# Reading a Binder Interface, One Substitution at a Time

The target is an AMP-binding enzyme from Bradyrhizobium septentrionale; the sequence shown may be one domain of it.

Target sequence: MLLRHPAIAACAIYPLPSELGEDEVAAAVQLRPGHALEAIDVVKHCEGQIAHFAIPRFVRIVTEMPLTENGKIRKVVLRDAGMTADIWDREAAGYKPRR

Starting binder sequence: GNPPLSDKEIRDLLVLGLSLALQFYERAKGASEKERRKIFEEIAREAKRKNPNLTAEFEPDDDDEDPDGNGYRITFIYQEDDGEPYPFIFDILQ

Predicted starting complex, target first:
Amino acid sequence: MLLRHPAIAACAIYPLPSELGEDEVAAAVQLRPGHALEAIDVVKHCEGQIAHFAIPRFVRIVTEMPLTENGKIRKVVLRDAGMTADIWDREAAGYKPRR
Amino acid sequence: GNPPLSDKEIRDLLVLGLSLALQFYERAKGASEKERRKIFEEIAREAKRKNPNLTAEFEPDDDDEDPDGNGYRITFIYQEDDGEPYPFIFDILQ
């Protein structure tokens, strides 16, 4: 296994069941210390790049990712935390992506 | 010399990589491993087209010790000619 340069950002894209039970797209984003990003800015930048329906509903900016011993992101931990107060829900916030 | 990336440059690269990774996430649903590799290759070409300093790597999940390990990783690496690489990692956990 080759050593890698430290990542400047690490993201997880995963399904998160909504209150209605349908899987929605969620993104968890970790930046190297000293850099800032708001969840709404993630969505705003996606509007010009991908189809509207593919834009994440849930965005979480995290300081640490839950990792296994092998450095893989643990999906179960992200999903279990997903509906907490520290996740940004685009629909609950009333954000309407540009047409 | 190459000055360090600004916060704006980091944000712009992150969002570009995220948009490409989201395209992969949607297109790869239900795909075979061969189809996923083909989709990745298309995404990697798009990344290079959008920014000539980007390359992309694709790593299938092979972690036998992680019961959650049904994902794969795309890494976009930004590197100017004489600069250090700046990796942006996207784990796609379907």

Every structure and every binding effect described here was computed, not measured, so nothing below shows whether any of these designs binds in reality.

## Step 1: L16->Q / P85->N

This pair of substitutions was predicted to leave binding about unchanged, so the starting design remained the current lead. Binder residue 16 is on helix 1 and had no steady contact with the target, either as leucine or as glutamine. Binder P85, in the loop before strand 3, rested against target H5; N85 only grazed H5 and its neighbor R4. The small effect probably reflects how little both side chains contributed at the edge of the interface.

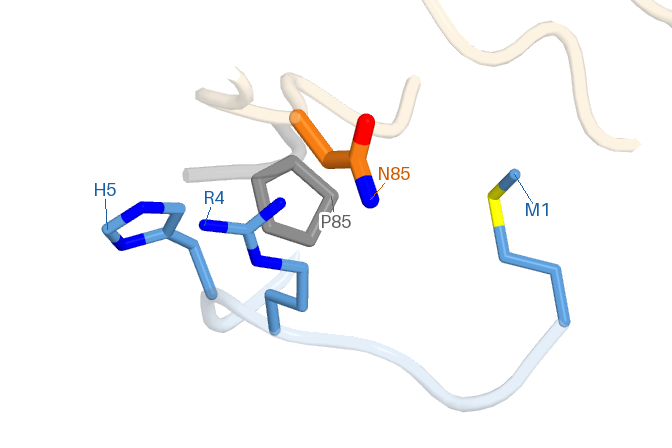
Close-up of P85->N, with the old side chain in gray, the new one in orange and target residues M1, R4 and H5 in blue. Throughout, dashed lines are the polar contacts of just the one model drawn; the discussion ignores those that don't recur across predictions.

## Step 2: F90->Y

The substitution was predicted to make little difference to binding, and the current lead was kept. Binder F90 lies on strand 3, where its ring sat against target C11. Y90 kept that contact, while binder L14, on helix 1, gained contacts with target A9, L31 and L37. A likely reason for the near-tie is that tyrosine preserves the aromatic ring and adds only a hydroxyl group.

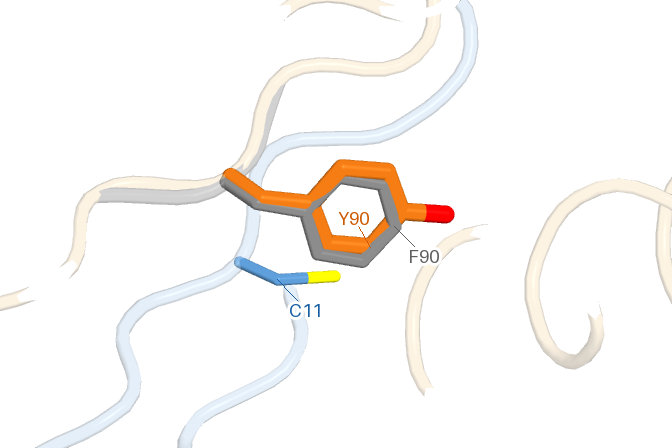
Close-up of F90->Y beside target residue C11.

## Step 3: V15->L

Binding was predicted to improve with this substitution, which was carried forward as the new current lead. Binder V15, on helix 1, had touched only target H45. L15 kept H45 and also reached target L37 and V42, and its backbone formed a hydrogen bond to H45. Nearby, binder L14 gained a contact with target L31, and binder L18 gained one with V42. Leucine's extra length plausibly helped by covering more nonpolar surface.

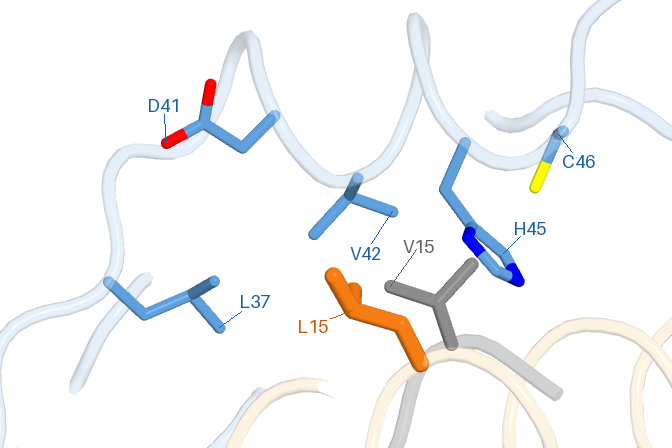
Close-up of V15->L with target residues L37, D41, V42, H45 and C46.

## Step 4: L18->M / I89->L

Together these substitutions were predicted to boost binding, and both entered the current lead. On helix 1, binder L18 had packed against target I13 and V42; M18 kept I13, gave up V42 and added C11 and A27. On strand 3, binder residue 89 held target A7 and its backbone hydrogen bonds with A9 and C11, whether isoleucine or leucine. Binder L14 also gained A9, while binder D68 lost a backbone hydrogen bond with K75 and L93 lost I73. The new methionine contacts are a plausible source of the gain, but the two substitutions were not tested separately here.

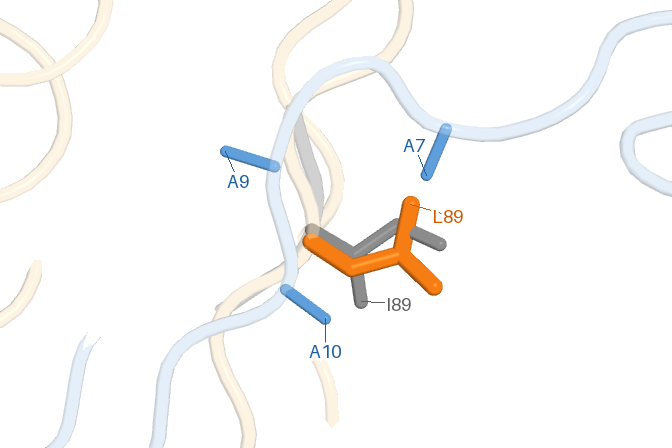
Close-up of I89->L with target residues A7, A9 and A10.

## Step 5: M18->A

This substitution was predicted to diminish binding, so M18 stayed in the current lead. The methionine had packed against target C11, I13 and A27 from helix 1. A18 barely reached I13 and lost the other two. Binder L89 picked up target A10, which evidently did not compensate. The simplest inference is that alanine is too short to fill the space the methionine had occupied.

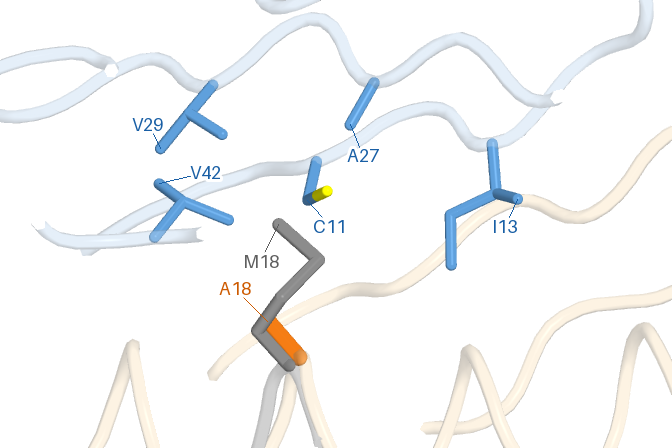
Close-up of M18->A with target residues C11, I13, A27, V29 and V42.

## Step 6: L14->F / Q23->E

The pair was predicted to diminish binding, and the current lead was unchanged. Binder L14, on helix 1, had packed against target A9, C11, V29 and L31. F14 kept all four and added L37, yet neighboring M18 lost I13 and A27 while gaining V42. Further along the helix, binder Q23 had rested on target I50, which E23 merely brushed. Binder P87 lost P6, while binder D61 gained a salt bridge with K75. The bulkier ring at 14 may have disturbed M18, but the shared result could not separate that from the change at 23.

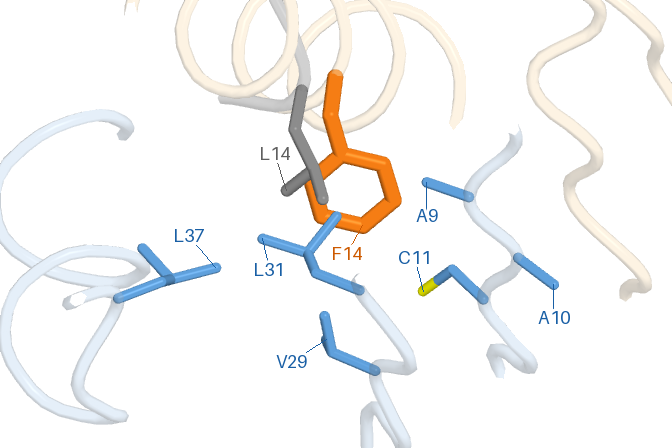
Close-up of L14->F with target residues A9, A10, C11, V29, L31 and L37.

## Step 7: Q23->E / P87->V

This combination was predicted to leave binding nearly the same, and neither substitution was adopted. E23 had no steady target contact, in place of Q23's contact with I50. On strand 3, binder P87 had packed against target H5, P6 and A7; V87 kept only A7. The backbone hydrogen bond between binder residue 87 and target I8 survived. Binder L14 also lost V29. That retained backbone pairing may help explain why the loss of side-chain contact cost so little.

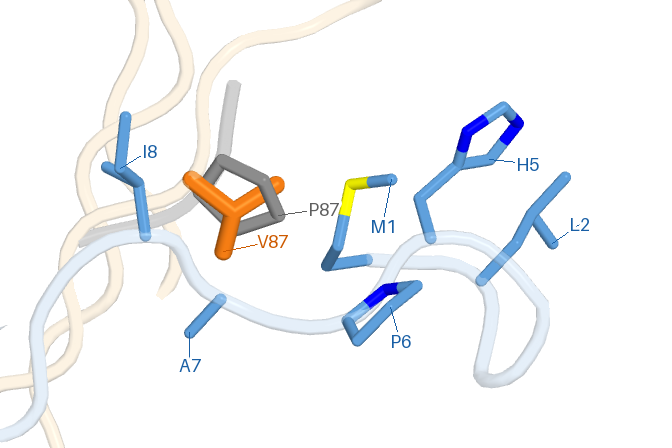
Close-up of P87->V with target residues M1, L2, H5, P6, A7 and I8.

## Step 8: L15->F / D68->M

Binding was predicted to diminish with these two substitutions, leaving the current lead in place. F15 kept L15's contacts with target L37, V42 and H45, kept the backbone hydrogen bond to H45, and added D41. Around it, however, binder R11 lost L37 and binder L14 lost A9. In a loop, binder D68 had touched target V76, whereas M68 had no steady contact. Binder D61 gained a salt bridge with K75, and L89 gained L3. Phenylalanine's bulk may have disturbed its helix neighbors, but the loss cannot be assigned to either substitution alone.

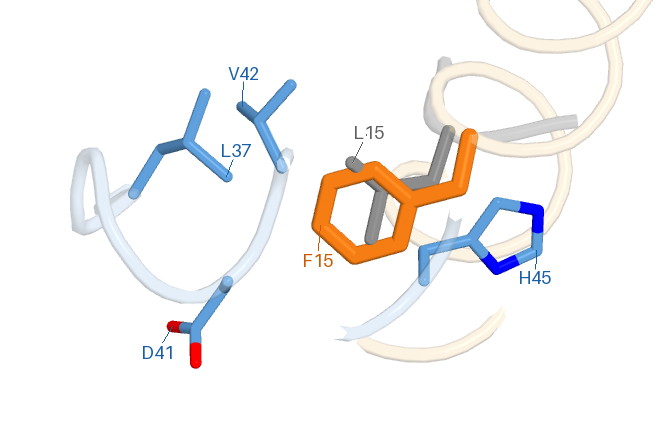
Close-up of L15->F with target residues L37, D41, V42 and H45.

## Step 9: I77->E / F90->L

This pair was predicted to diminish binding strongly, and the current lead was retained. Binder residue 77, on strand 2, had no steady target contact before or after. On strand 3, L90 lost the contact that F90 had made with target C11. Binder M18 lost I13 and A27 while gaining V42, and binder P87 lost A7. New salt bridges from binder D61 to target K72 and K75 did not offset the damage. Loss of the aromatic ring at 90 is one plausible contributor, but the new charge at 77 could also have mattered.

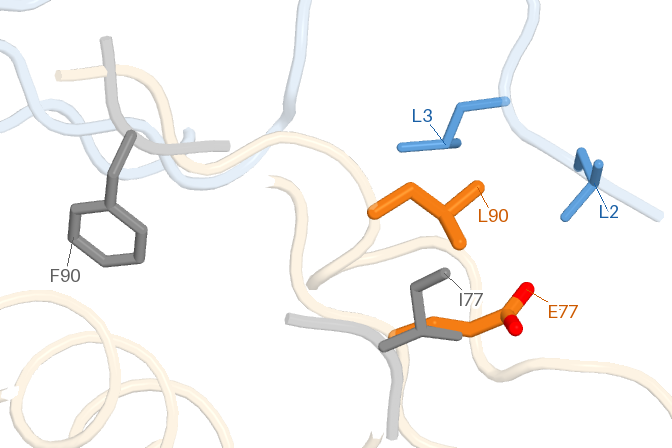
Close-up of F90->L and I77->E, with the old binder laid onto the new pose and target residues L2 and L3 drawn.

## Step 10: L14->F

Alone, this substitution was predicted to diminish binding, so the current lead still carried L14. F14 again covered target A9, C11, V29 and L31 and added L37. Again, binder M18 gave up I13 and A27 and took up V42. Binder D61 gained a salt bridge with K75, and L89 gained A10. With residue 23 untouched, the result shows that the change at 14 was enough to produce a predicted loss. Its added bulk probably displaced M18 from a better position.

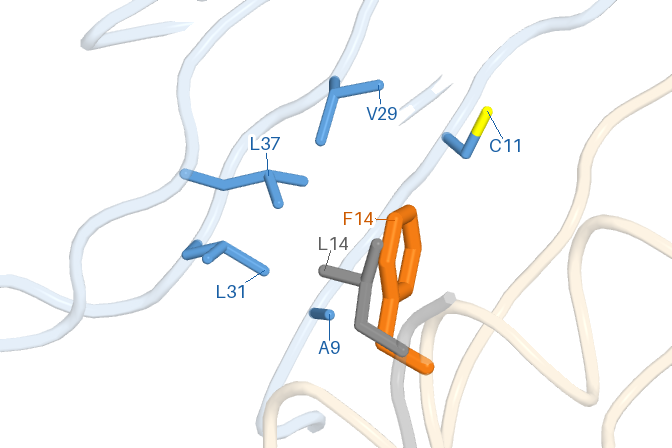
Close-up of L14->F with target residues A9, C11, V29, L31 and L37.

## Step 11: E65->D / P85->V

These substitutions were predicted to have little effect on binding, and the current lead did not change. Binder residue 65, in a loop, lacked a steady target contact as either glutamate or aspartate, two side chains with the same charge. At 85, valine kept proline's contact with target H5. Preserving that small nonpolar contact is a reasonable explanation for the similar result.

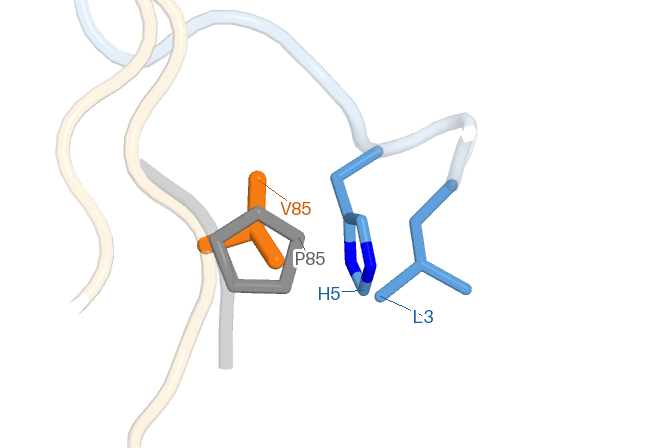
Close-up of P85->V with target residues L3 and H5.

## Step 12: R73->W / P85->N

The pair was predicted to diminish binding and was not carried forward. The side chain of binder R73, on strand 2, had made a hydrogen bond to the backbone of target G71. W73 lost it and packed against M1 and I73 instead. N85 stayed by H5 and gained a hydrogen bond to it. Elsewhere, binder D91 lost a hydrogen bond to the backbone of I73, while binder D66 gained a salt bridge with R79. Because P85->N had made little difference alongside another substitution in step 1, the loss of arginine's polar contact is the likelier cause, though not an isolated one.

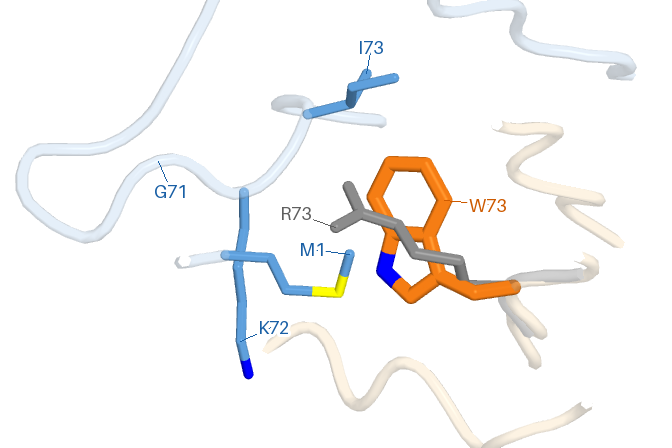
Close-up of R73->W with target residues M1, G71, K72 and I73.

## Step 13: E26->L / E59->W

Binding was predicted to diminish with this pair, and the current lead was kept. Binder residue 26, near the end of helix 1, touched target F53 and A54 as either glutamate or leucine. On strand 1, binder E59 had only skimmed target K72, while W59 packed against M1. Binder D61 gained a salt bridge with K72 and L89 gained L3, but Y25 lost Y14. These mixed contact changes do not clearly explain the decline or show which substitution was responsible.

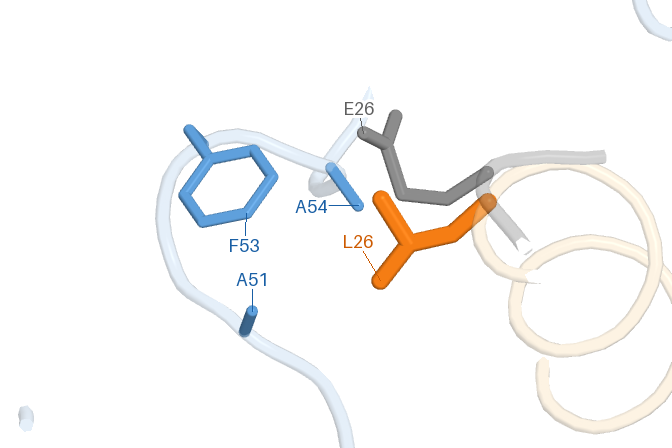
Close-up of E26->L with target residues A51, F53 and A54.

## Step 14: E57->D

The substitution was predicted to leave binding essentially level, so E57 remained in the current lead. This strand 1 residue had no steady target contact as glutamate; as aspartate it touched target M1. Binder L89 also gained L3, and I92 gained I13. Because the negative charge was retained at a position of little prior contact, a small effect is unsurprising.

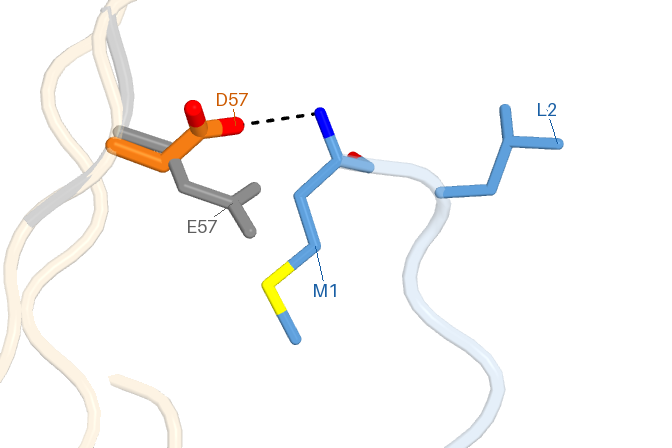
Close-up of E57->D with target residues M1 and L2.

## Step 15: L22->V / E59->D

Together, these substitutions were predicted to diminish binding, and the current lead stood. Binder L22, on helix 1, had packed against target I13, I50 and P56. V22 kept all three and added A54. D59 formed a salt bridge with target K72, which E59 had scarcely touched. Binder Y25 gained P15 and L93 gained I73, while L14 lost V29. The contact list therefore does not account for the predicted loss, and the two substitutions remain entangled.

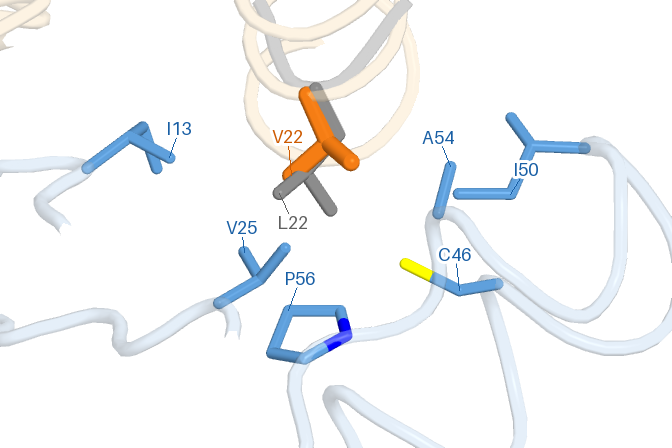
Close-up of L22->V with target residues I13, V25, C46, I50, A54 and P56.

## Step 16: L22->K

This substitution was predicted to diminish binding, and L22 was retained in the current lead. K22 kept target P56 but lost I13 and I50, touching V25 and I55 instead. Its side chain made a hydrogen bond to the backbone of F53. The binder's placement also shifted: L14 lost A9 and L31, and L15 lost L37, while M18 gained P56 and both A21 and F90 gained I13. A positive charge in a largely nonpolar area, close to the like-charged target R90, is a plausible reason for the loss.

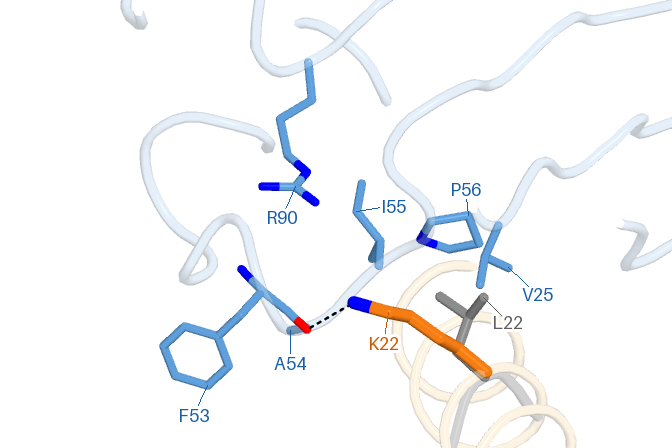
Close-up of L22->K, with the old binder laid onto the new pose and target residues V25, F53, A54, I55, P56 and R90 drawn.

## Step 17: L89->R

Binding was predicted to stay about the same, and the current lead kept L89. The leucine had packed against target A7 from strand 3; R89 touched A10 instead. Backbone hydrogen bonds with target A9 and C11 remained in place, and binder P87 gained L2. Those preserved backbone links may explain why so large a change in side-chain polarity had little effect.

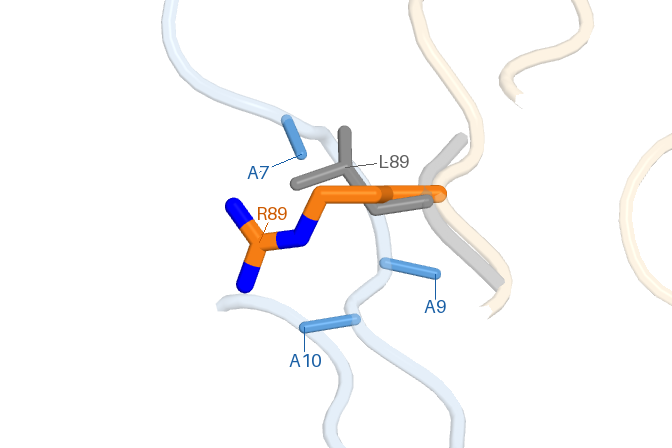
Close-up of L89->R with target residues A7, A9 and A10.

## Step 18: D7->A

This substitution was predicted to change binding very little, and it was not adopted. Binder D7, near the start of helix 1, had made a hydrogen bond to target H35. A7 made no steady contact, and binder L14 lost V29. The near-tie suggests that the hydrogen bond added little to predicted binding, perhaps because it was a single polar contact at the edge.

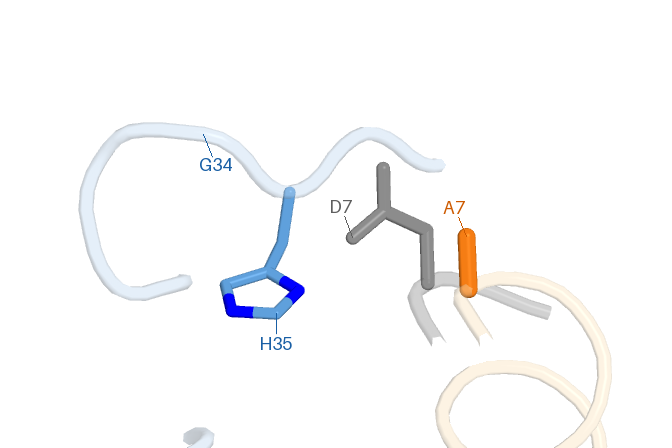
Close-up of D7->A with target residues G34 and H35.

## Step 19: L93->K

The substitution was predicted to have no clear effect on binding, so the current lead was again unchanged. Binder L93, on strand 3, had packed against target Y14 and K75. K93 lost Y14 but stayed against K75 despite their like charges. Its backbone hydrogen bond with I13 persisted, binder D61 gained a salt bridge with K75, and I92 gained I13. The retained backbone link may have limited the cost of the altered side chain.

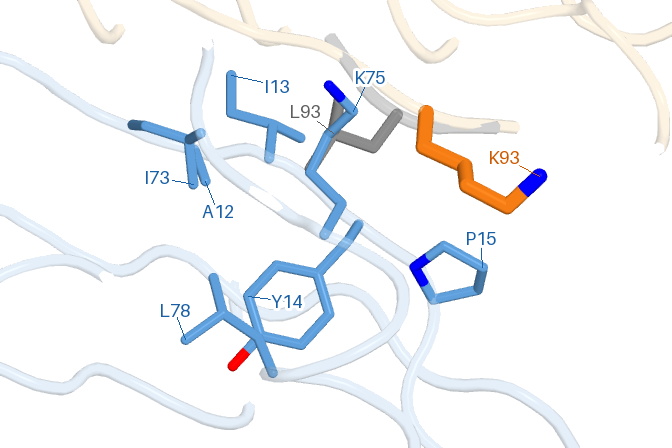
Close-up of L93->K with target residues A12, I13, Y14, P15, I73, K75 and L78.

## The overall best design

The best predicted design was the one established at step 4. It differs from the start by V15->L, L18->M and I89->L, and its binding was predicted to be better than that of the starting design.

Final binder sequence: GNPPLSDKEIRDLLLLGMSLALQFYERAKGASEKERRKIFEEIAREAKRKNPNLTAEFEPDDDDEDPDGNGYRITFIYQEDDGEPYPFLFDILQ

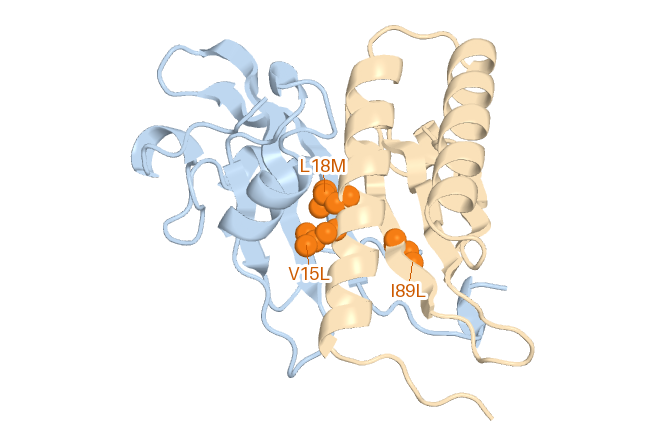
The whole final complex, with the target in pale blue, the binder in pale orange and the side chains that differ from the start as orange spheres.

## What this target wants from a binder

The predictions favor a helix with well-fitted nonpolar side chains. At binder position 14, leucine suits the surface formed by target A9, C11, V29 and L31; phenylalanine was predicted to be worse both times it appeared, once alone. At 15, leucine was favored over valine near L37, V42 and H45. Phenylalanine there came with a loss, but only alongside D68->M.

At 18, a long, nonpolar methionine is favored over alanine beside C11, I13 and A27. Its advantage over leucine is less certain because I89->L came with it. At 22, leucine fits near I13, I50 and P56. Lysine alone was predicted to weaken binding, so a positive charge is best avoided there; the evidence against valine is confounded by E59->D.

On strand 3, backbone hydrogen bonds with target I8, A9, C11 and I13 recur across the designs. Side chains at 89 and 93 appear tolerant when those links persist. Position 90 seems to want an aromatic residue near C11: phenylalanine and tyrosine were similar, while leucine accompanied a large predicted loss, together with I77->E. Arginine at 73 is also worth keeping for its hydrogen bond to G71, although its replacement was tested only with P85->N.

Changes at 7, 57 and 85 offered little predicted benefit. The declines involving 26 and 59 remain unresolved. Overall, the predictions favor matching side-chain size to the helix-facing surface and preserving the strand's backbone links; adding bulk or counting extra contacts is not a dependable route to improvement.